Lecture notes: a three-helix face against a DUF3102 domain

The target was a DUF3102 domain-containing protein from Comamonadaceae, a family whose name marks a domain of unknown function. The binder was a small helical protein of 94 residues. Every structure and every outcome below was computed; nothing was measured in a laboratory.

Target sequence: MTTHETTALEILDAGQPTALELAERISMRVRMAETHAKKALEYALEIGALLNEAKPLVKHGDWDKWLTEHCNLASRTARAYMKLAKDFPSLPEPERQRVASLPVREAVKAIATDPTPPTTEKVLPAAAPRRREERERVSAKFSSTAKSIRDAAKRIGQFMDIKPAQVTALRTKLQDMLIELDQLQQGGAE
Starting binder sequence: GFFDDIKEKLSNLENMNKKELLKAGKEAQKQLEKFAKDGKISTEEIVALIVYITVILEILINVYGDDLSPEEIKILKEIAKRPIPILDKILKNQ

Backbone model:
Amino acid sequence: MTTHETTALEILDAGQPTALELAERISMRVRMAETHAKKALEYALEIGALLNEAKPLVKHGDWDKWLTEHCNLASRTARAYMKLAKDFPSLPEPERQRVASLPVREAVKAIATDPTPPTTEKVLPAAAPRRREERERVSAKFSSTAKSIRDAAKRIGQFMDIKPAQVTALRTKLQDMLIELDQLQQGGAE
Amino acid sequence: GFFDDIKEKLSNLENMNKKELLKAGKEAQKQLEKFAKDGKISTEEIVALIVYITVILEILINVYGDDLSPEEIKILKEIAKRPIPILDKILKNQ
Repeated sequence: MTTHETTALEILDAGQPTALELAERISMRVRMAETHAKKALEYALEIGALLNEAKPLVKHGDWDKWLTEHCNLASRTARAYMKLAKDFPSLPEPERQRVASLPVREAVKAIATDPTPPTTEKVLPAAAPRRREERERVSAKFSSTAKSIRDAAKRIGQFMDIKPAQVTALRTKLQDMLIELDQLQQGGAE
Repeated sequence: GFFDDIKEKLSNLENMNKKELLKAGKEAQKQLEKFAKDGKISTEEIVALIVYITVILEILINVYGDDLSPEEIKILKEIAKRPIPILDKILKNQ
């Protein structure tokens, strides 16, 4: 069976990543998506593309476990990212603009079902489209932030006994933020 | 308790603008340094405060990143750097 076969030119795996190497890259990009609400769609597409690349490298039957253990992703969430990455580039431009303004979960839902034309006979006032667009922009901007607040509160309430791995993860998060601040300083130096 | 206080502080962050978040981050950093020297609060309490600081930084970067001045970015880098030695000390003692 040709299984995306590791050939002789893969002797040291220099050109072909392992599933675990892909898992590390996926995990980093998941964290970045949670910290960059305004770039959430771009990261979601990257996550999906990496998941699509990783799946044939994971042993048959182990995918759901691999996602949970190595990527901290639920299977439903991973399938949503994978479908988004597959289908989003194929959307007509108007649909791409509409989907790009949605939170990731809603974007996947919009692609997975036939786009039903909005039932517009209950026409909103002319100002309502601007208010809806503004609310959607604000919601997308704060969606990752609200999740981070809830996740932090849950961790504090659930873990009275802090483990070294949790401290290490927090340390790594701070280092990643320092890197991002350096990038903002270079790009936003004006 | 202390953990309940941190949970309340976390919930209040949603309503803060950039200046309020910067002030909260500076105040939390000062509080962290005081508690780390005191030695009378638990490792879990210190880590909870660092989590709070990290969330403040996350909001400032994700929501206000395009509006941060070079001076504000320098302030955020200092706030982010100060917890790292404390976490290293915790890891060494475990």

The starting binder laid its helices 1, 3 and 4 against the target's helices. On helix 1, the binder's Phe3, Ile6 and Leu10 met the target's Ile156, Ala152 and Ala153. On helix 3, Ile50, Val51 and Thr54 covered the target's Leu170, while Ile61 and Val63 reached Leu181 and Phe142. On helix 4, Ile73, Leu76, Leu87 and Leu91 lay along a greasy strip from the target's Pro164 to Leu184, flanked by two salt bridges: binder Lys77 with target Asp182, and binder Asp88 with target Arg171.

Each trial below was compared with the reference, the best design so far. A set of mutations was carried forward only if it was predicted to beat the reference; otherwise the next trial returned to the same reference.

Consider phenylalanine 3 to tyrosine, valine 51 to tyrosine, isoleucine 59 to serine and glutamine 94 to methionine, a set predicted to improve binding. It became the reference. On the binder, Val51 had touched only the target's Leu170; Tyr51 also reached Ala8, Leu12, Ala152, Ile156 and Phe159. Met94 spread from Pro164 to Ile162, Lys163 and Val167. Residue 3 moved from Ile156 to Phe159 and Met160, while Ser59 nearly lost Thr145. A large aromatic ring probably suited the mostly apolar surface facing residue 51, though the four changes were not separated.

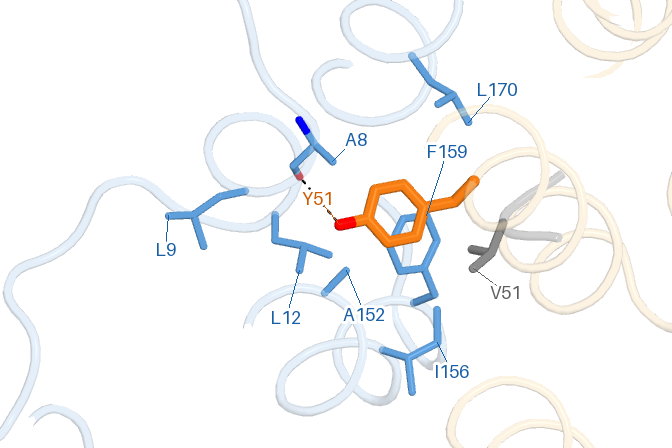
Binder valine 51 to tyrosine, with the old side chain gray, the new one orange and target residues including Ala152, Ile156, Phe159 and Leu170 blue. Dashes in these pictures mark polar contacts in a single prediction; a bond that most other predictions lack is treated as absent in the text.

Consider isoleucine 61 to leucine and valine 63 to leucine. Relative to the reference, predicted affinity was raised, and both mutations were carried forward. Binder Leu61 kept the target's Met177 and Leu181 and added Glu180; Leu63 kept Phe142 and Thr145 and added Lys141. The longer side chain at 63 may have covered more apolar surface, but the pair was tested together.

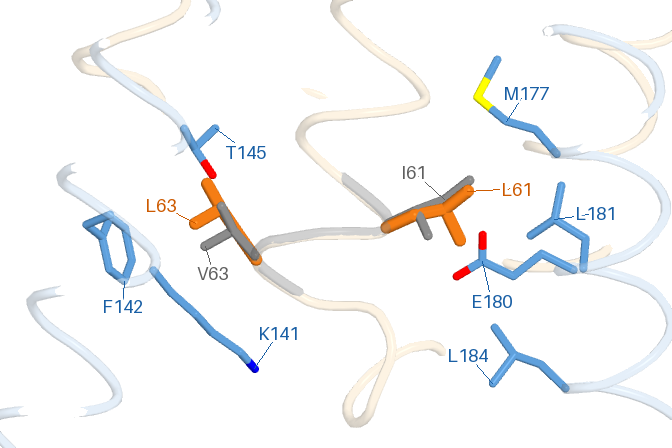
Binder isoleucine 61 to leucine and valine 63 to leucine, near target Lys141, Phe142, Thr145, Met177, Glu180 and Leu181.

Incorporating lysine 74 to glutamate and lysine 81 to arginine was not predicted to alter affinity. Binder Lys74 had no steady partner, whereas Glu74 formed a hydrogen bond to the target's Gln185. Residue 81 stayed against Leu178 in either form. Arginine is also long and positively charged, which probably made that swap a mild one.

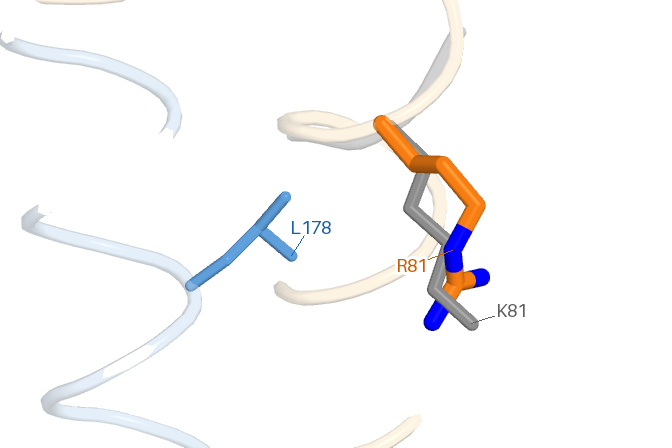
Binder lysine 81 to arginine, beside target Leu178.

Consider glutamate 14 to alanine, tyrosine 51 to phenylalanine, serine 59 to threonine and lysine 81 to arginine, which together were predicted to leave binding about the same. Binder Glu14 had made a salt bridge with the target's Arg150; Ala14 kept only Ala146. Phe51 held all of tyrosine's contacts and regained Ala8 and Leu12, and Thr59 rested on Thr145. The ring at 51 seemingly mattered more than its hydroxyl, although a small cost at one site could have been hidden by a gain at another.

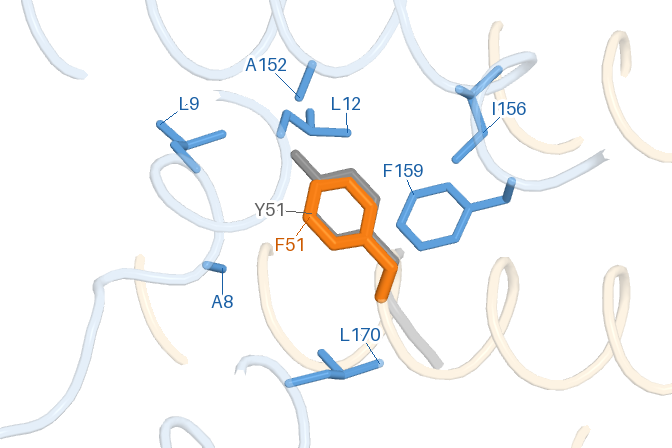
Binder tyrosine 51 to phenylalanine, with target Ala8, Leu12, Ala152, Ile156, Phe159 and Leu170.

Consider leucine 10 to isoleucine and aspartate 66 to glutamate. Relative to the reference, predicted affinity was neither raised nor lowered. Binder Ile10 gave up the target's Ile156 but gained Ile149, keeping Ala152 and Ala153. Residue 66 had scarcely met Lys141 and then let it go. Isoleucine and leucine are similar in size and greasiness, a likely reason for the even result.

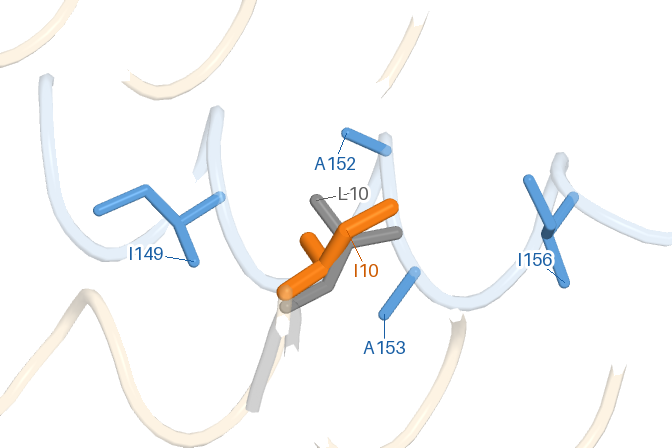
Binder leucine 10 to isoleucine, the old binder laid onto the new pose, with target Ile149, Ala152, Ala153 and Ile156.

Incorporating alanine 48 to tryptophan, leucine 63 to histidine, proline 70 to asparagine and leucine 76 to methionine was predicted to reduce affinity. Binder Trp48 traded the target's Phe159 for Ala153, Ile156 and Gly157, and the whole pose shifted. His63 kept only Phe142, losing Lys141 and Thr145, while Met76 still covered Leu181. Tryptophan's bulk may have pushed the helices out of place, since Tyr3 and Val47 also lost Phe159.

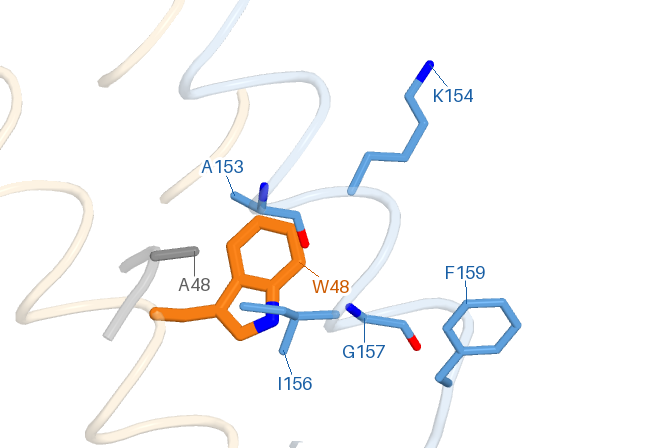
Binder alanine 48 to tryptophan, near target Ala153, Ile156, Gly157 and Phe159.

Consider isoleucine 6 to valine and leucine 10 to isoleucine, a pair predicted to leave binding about the same. Binder Val6 still met the target's Ile156, and Ile10 again swapped Ile156 for Ile149. The pose moved enough that Ile50 and Thr54 both lost Leu170, while Val55 gained Ala152 and Ile90 gained Val167. Both mutations kept an apolar side chain, and losses and gains may have roughly balanced.

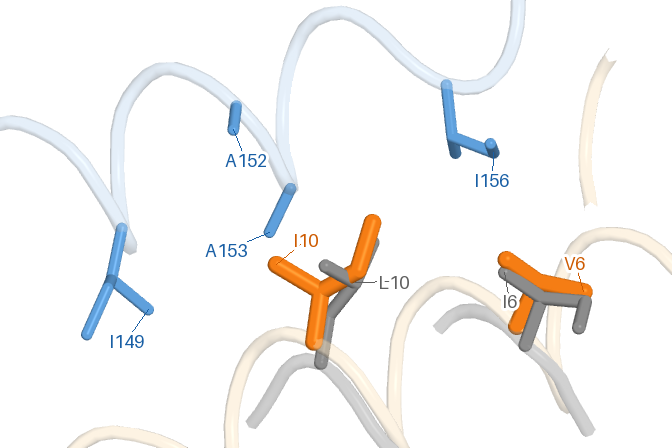
Binder leucine 10 to isoleucine and isoleucine 6 to valine, the old binder laid onto the new pose, with target Ile149, Ala152, Ala153 and Ile156.

Consider threonine 43 to aspartate, glutamate 44 to serine, tyrosine 51 to phenylalanine and methionine 94 to glutamine. Relative to the reference, predicted affinity was neither raised nor lowered. Binder Ser44 only grazed the target's Met160 and Ile162, and Gln94 kept Pro164 alone of methionine's four contacts. Phe51, however, kept all its partners and added Ala8, Ile11 and Leu12, which may have offset those losses.

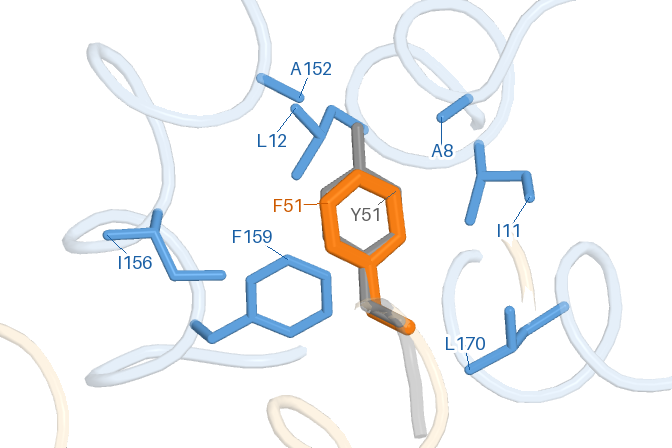
Binder tyrosine 51 to phenylalanine, with target Ala8, Ile11, Leu12, Ala152, Ile156, Phe159 and Leu170.

Incorporating glutamate 44 to glutamine, serine 59 to asparagine, lysine 81 to alanine and aspartate 88 to glutamate was predicted to reduce affinity. Binder Gln44 dropped the target's Met160 and kept Ile162; Asn59 gained firmer contact with Thr145 and Ile149; Ala81 still touched Leu178. Glu88 stayed against Arg171 but without the salt bridge that Asp88 had made. Losing that charge pairing is a plausible cause, not an isolated one.

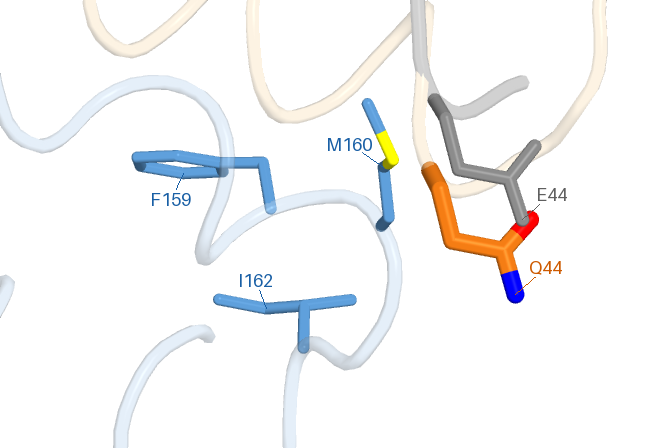
Binder glutamate 44 to glutamine, near target Phe159, Met160 and Ile162.

Consider alanine 48 to isoleucine, leucine 63 to isoleucine, alanine 80 to isoleucine and methionine 94 to serine, a set predicted to worsen binding. Binder Ile48 and Ile80 both gained contacts with the target, the latter with Leu174 and Met177. Ile63 lost Lys141, and Ser94 lost all of methionine's partners: Ile162, Lys163, Pro164 and Val167. Serine is small and polar, so it probably left that patch uncovered.

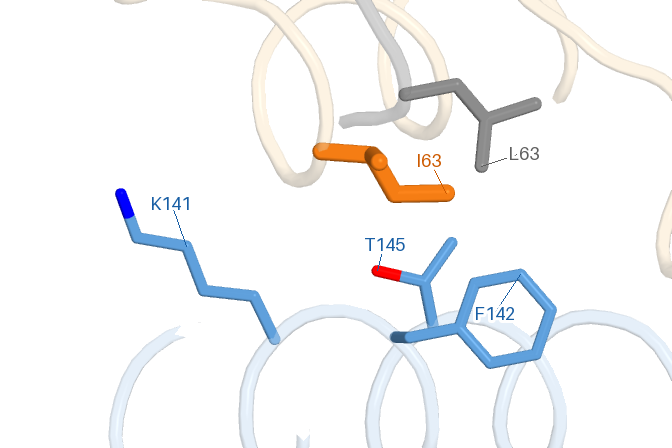
Binder leucine 63 to isoleucine, with target Lys141, Phe142 and Thr145.

Consider tyrosine 3 to phenylalanine and isoleucine 50 to glycine. Relative to the reference, predicted affinity was lowered. Binder Phe3 kept the target's Phe159 but lost Met160, while Gly50 hardly met Leu170. Glycine has no side chain to cover an apolar neighbor, which may explain much of the loss.

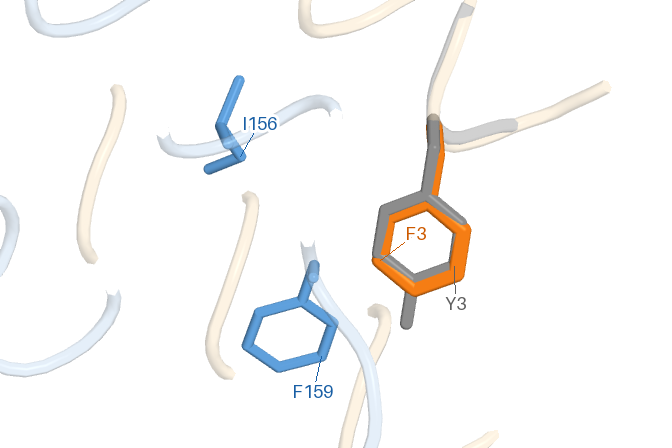
Binder tyrosine 3 to phenylalanine, the old binder laid onto the new pose, with target Ile156 and Phe159.

Incorporating tyrosine 51 to glutamate and leucine 87 to tyrosine was predicted to reduce affinity. Binder Glu51 made salt bridges with the target's Arg155 and Lys173, yet lost Ala152 and Leu170, and the pose shifted. Tyr87 kept leucine's contacts with Val167, Leu170 and Arg171. New charge pairs evidently did not make up for the deficit, perhaps because a charged group sits poorly among apolar residues.

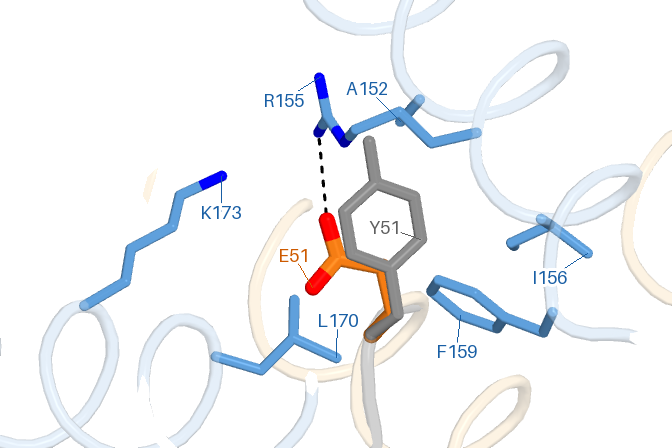
Binder tyrosine 51 to glutamate, the old binder laid onto the new pose, with target Ala152, Arg155, Ile156, Phe159, Leu170 and Lys173.

Consider tyrosine 51 to aspartate, leucine 57 to valine, isoleucine 73 to valine and alanine 80 to aspartate, which together were predicted to worsen binding. Binder Asp51 paired with the target's Arg155 but lost Ala152 and Ile156. Val57 and Val73 kept their partners, and Asp80 even gained Leu174, Leu181 and a hydrogen bond to the backbone of Leu178. A short, charged side chain at 51 probably covered the apolar surface less well than a ring.

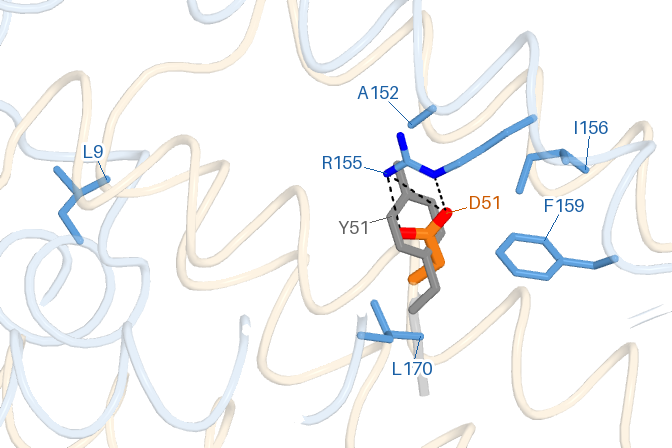
Binder tyrosine 51 to aspartate, near target Ala152, Arg155, Ile156, Phe159 and Leu170.

Consider tyrosine 3 to valine, alanine 48 to threonine, isoleucine 50 to valine and aspartate 88 to tyrosine. Relative to the reference, predicted affinity was lowered. Binder Val3 left the target's Phe159 and Met160 and only grazed Ile156. Thr48 exchanged Phe159 for Ile156, and Val50 held Leu170. Tyr88 lost the salt bridge with Arg171 and most of its contact; an uncharged side chain cannot replace that pairing, a likely contributor.

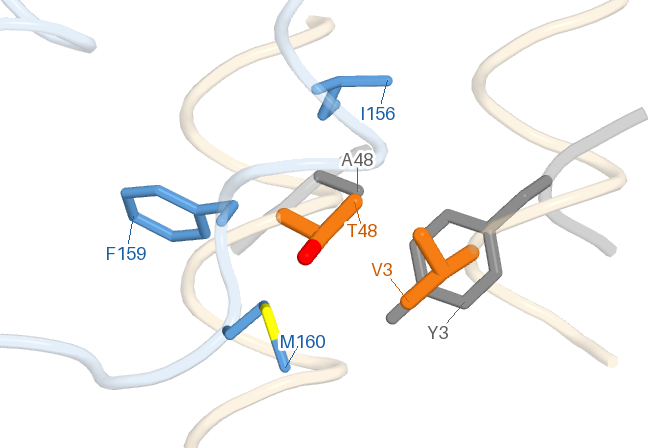
Binder tyrosine 3 to valine and alanine 48 to threonine, with target Ile156, Phe159 and Met160.

Incorporating tyrosine 51 to isoleucine and methionine 94 to glutamine was predicted to reduce affinity. Binder Ile51 kept the target's Ile156, Phe159 and Leu170 but lost Ala152, and Gln94 again held only Pro164. The pose shifted too. Isoleucine is apolar but smaller than tyrosine and has no ring, so greasiness alone may not have been enough at 51.

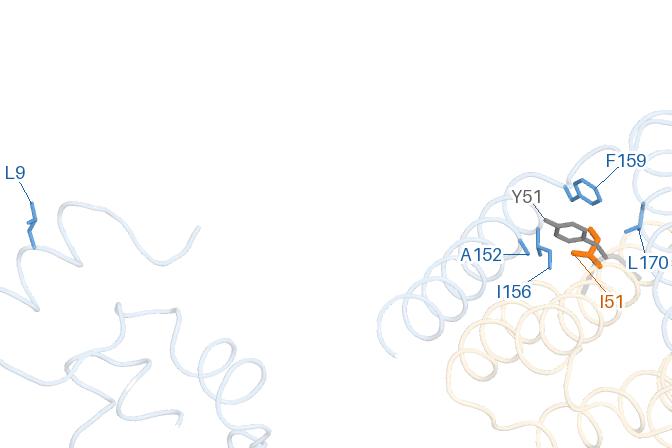
Binder tyrosine 51 to isoleucine, with target Ala152, Ile156, Phe159 and Leu170.

Consider isoleucine 50 to glycine and leucine 68 to isoleucine, a pair predicted to worsen binding. Binder Gly50 once more hardly met the target's Leu170, and Thr54 lost Met177. Residue 68 had only grazed Leu181 and Leu184 before losing them. The missing side chain at 50 is again the likelier cause.

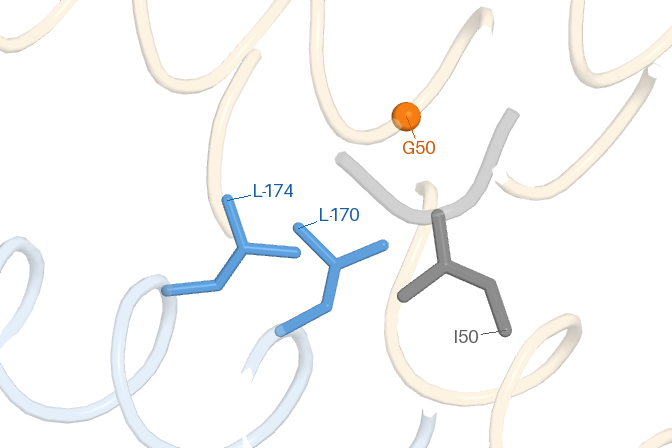
Binder isoleucine 50 to glycine, near target Leu170 and Leu174.

Consider glutamate 44 to proline, valine 55 to isoleucine, leucine 61 to alanine and methionine 94 to glutamine. Relative to the reference, predicted affinity was neither raised nor lowered. Binder Pro44 kept the target's Met160 and Ile162, and Ile55 settled on Ala152. Ala61, however, lost Met177 and Leu181, and Gln94 kept only Pro164. The contacts do not explain why these losses cost so little.

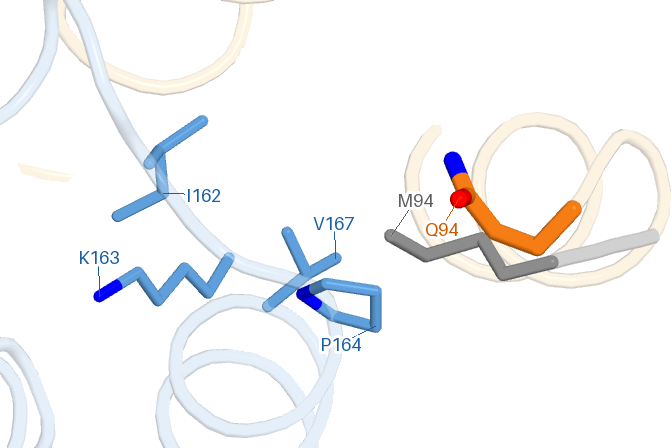
Binder methionine 94 to glutamine, with target Ile162, Lys163, Pro164 and Val167.

The best design overall was therefore the reference set by the second trial, carrying tyrosine 3, tyrosine 51, serine 59, leucine 61, leucine 63 and methionine 94. It was predicted to bind far better than the starting design.

Final binder sequence: GFYDDIKEKLSNLENMNKKELLKAGKEAQKQLEKFAKDGKISTEEIVALIYYITVILESLLNLYGDDLSPEEIKILKEIAKRPIPILDKILKNM

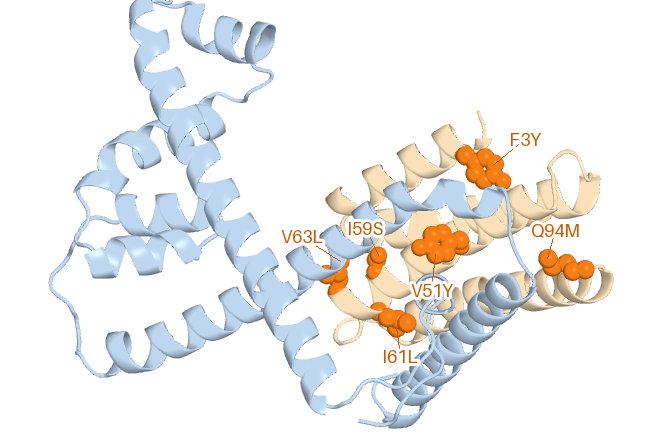
The whole final complex, with the target pale blue, the binder pale orange and the side chains that differ from the start shown as orange spheres.

What does this target want from a binder? The predictions favor a broad apolar face with a few well-placed charges. At binder position 51, facing the target's Ala152, Ile156, Phe159 and Leu170, they favor an aromatic ring: tyrosine and phenylalanine both held up, while glutamate, aspartate and isoleucine all appeared in weaker sets. At 50, they favor a branched apolar side chain against Leu170 and warn against glycine, which fell short in both of its pairings. Position 10 accepted leucine or isoleucine against the target's alanines.

Other lessons carry more doubt, because mutations came together. Leucine at 63 suits Phe142 and Thr145, and histidine and isoleucine there appeared only in weaker sets. Tyrosine at 3 belonged to the best design, with phenylalanine and valine in weaker sets. Aspartate at 88 is worth keeping for its salt bridge with Arg171, since both replacements lost it in weaker sets. Alanine at 48 is the safer choice, as tryptophan, isoleucine and threonine all fared worse in company. Methionine at 94 covers the most surface, yet glutamine was often tolerated; serine was not favored. Positions 44 and 61 look more forgiving. Above all, the predictions advise against trading apolar cover at 51 for a new salt bridge.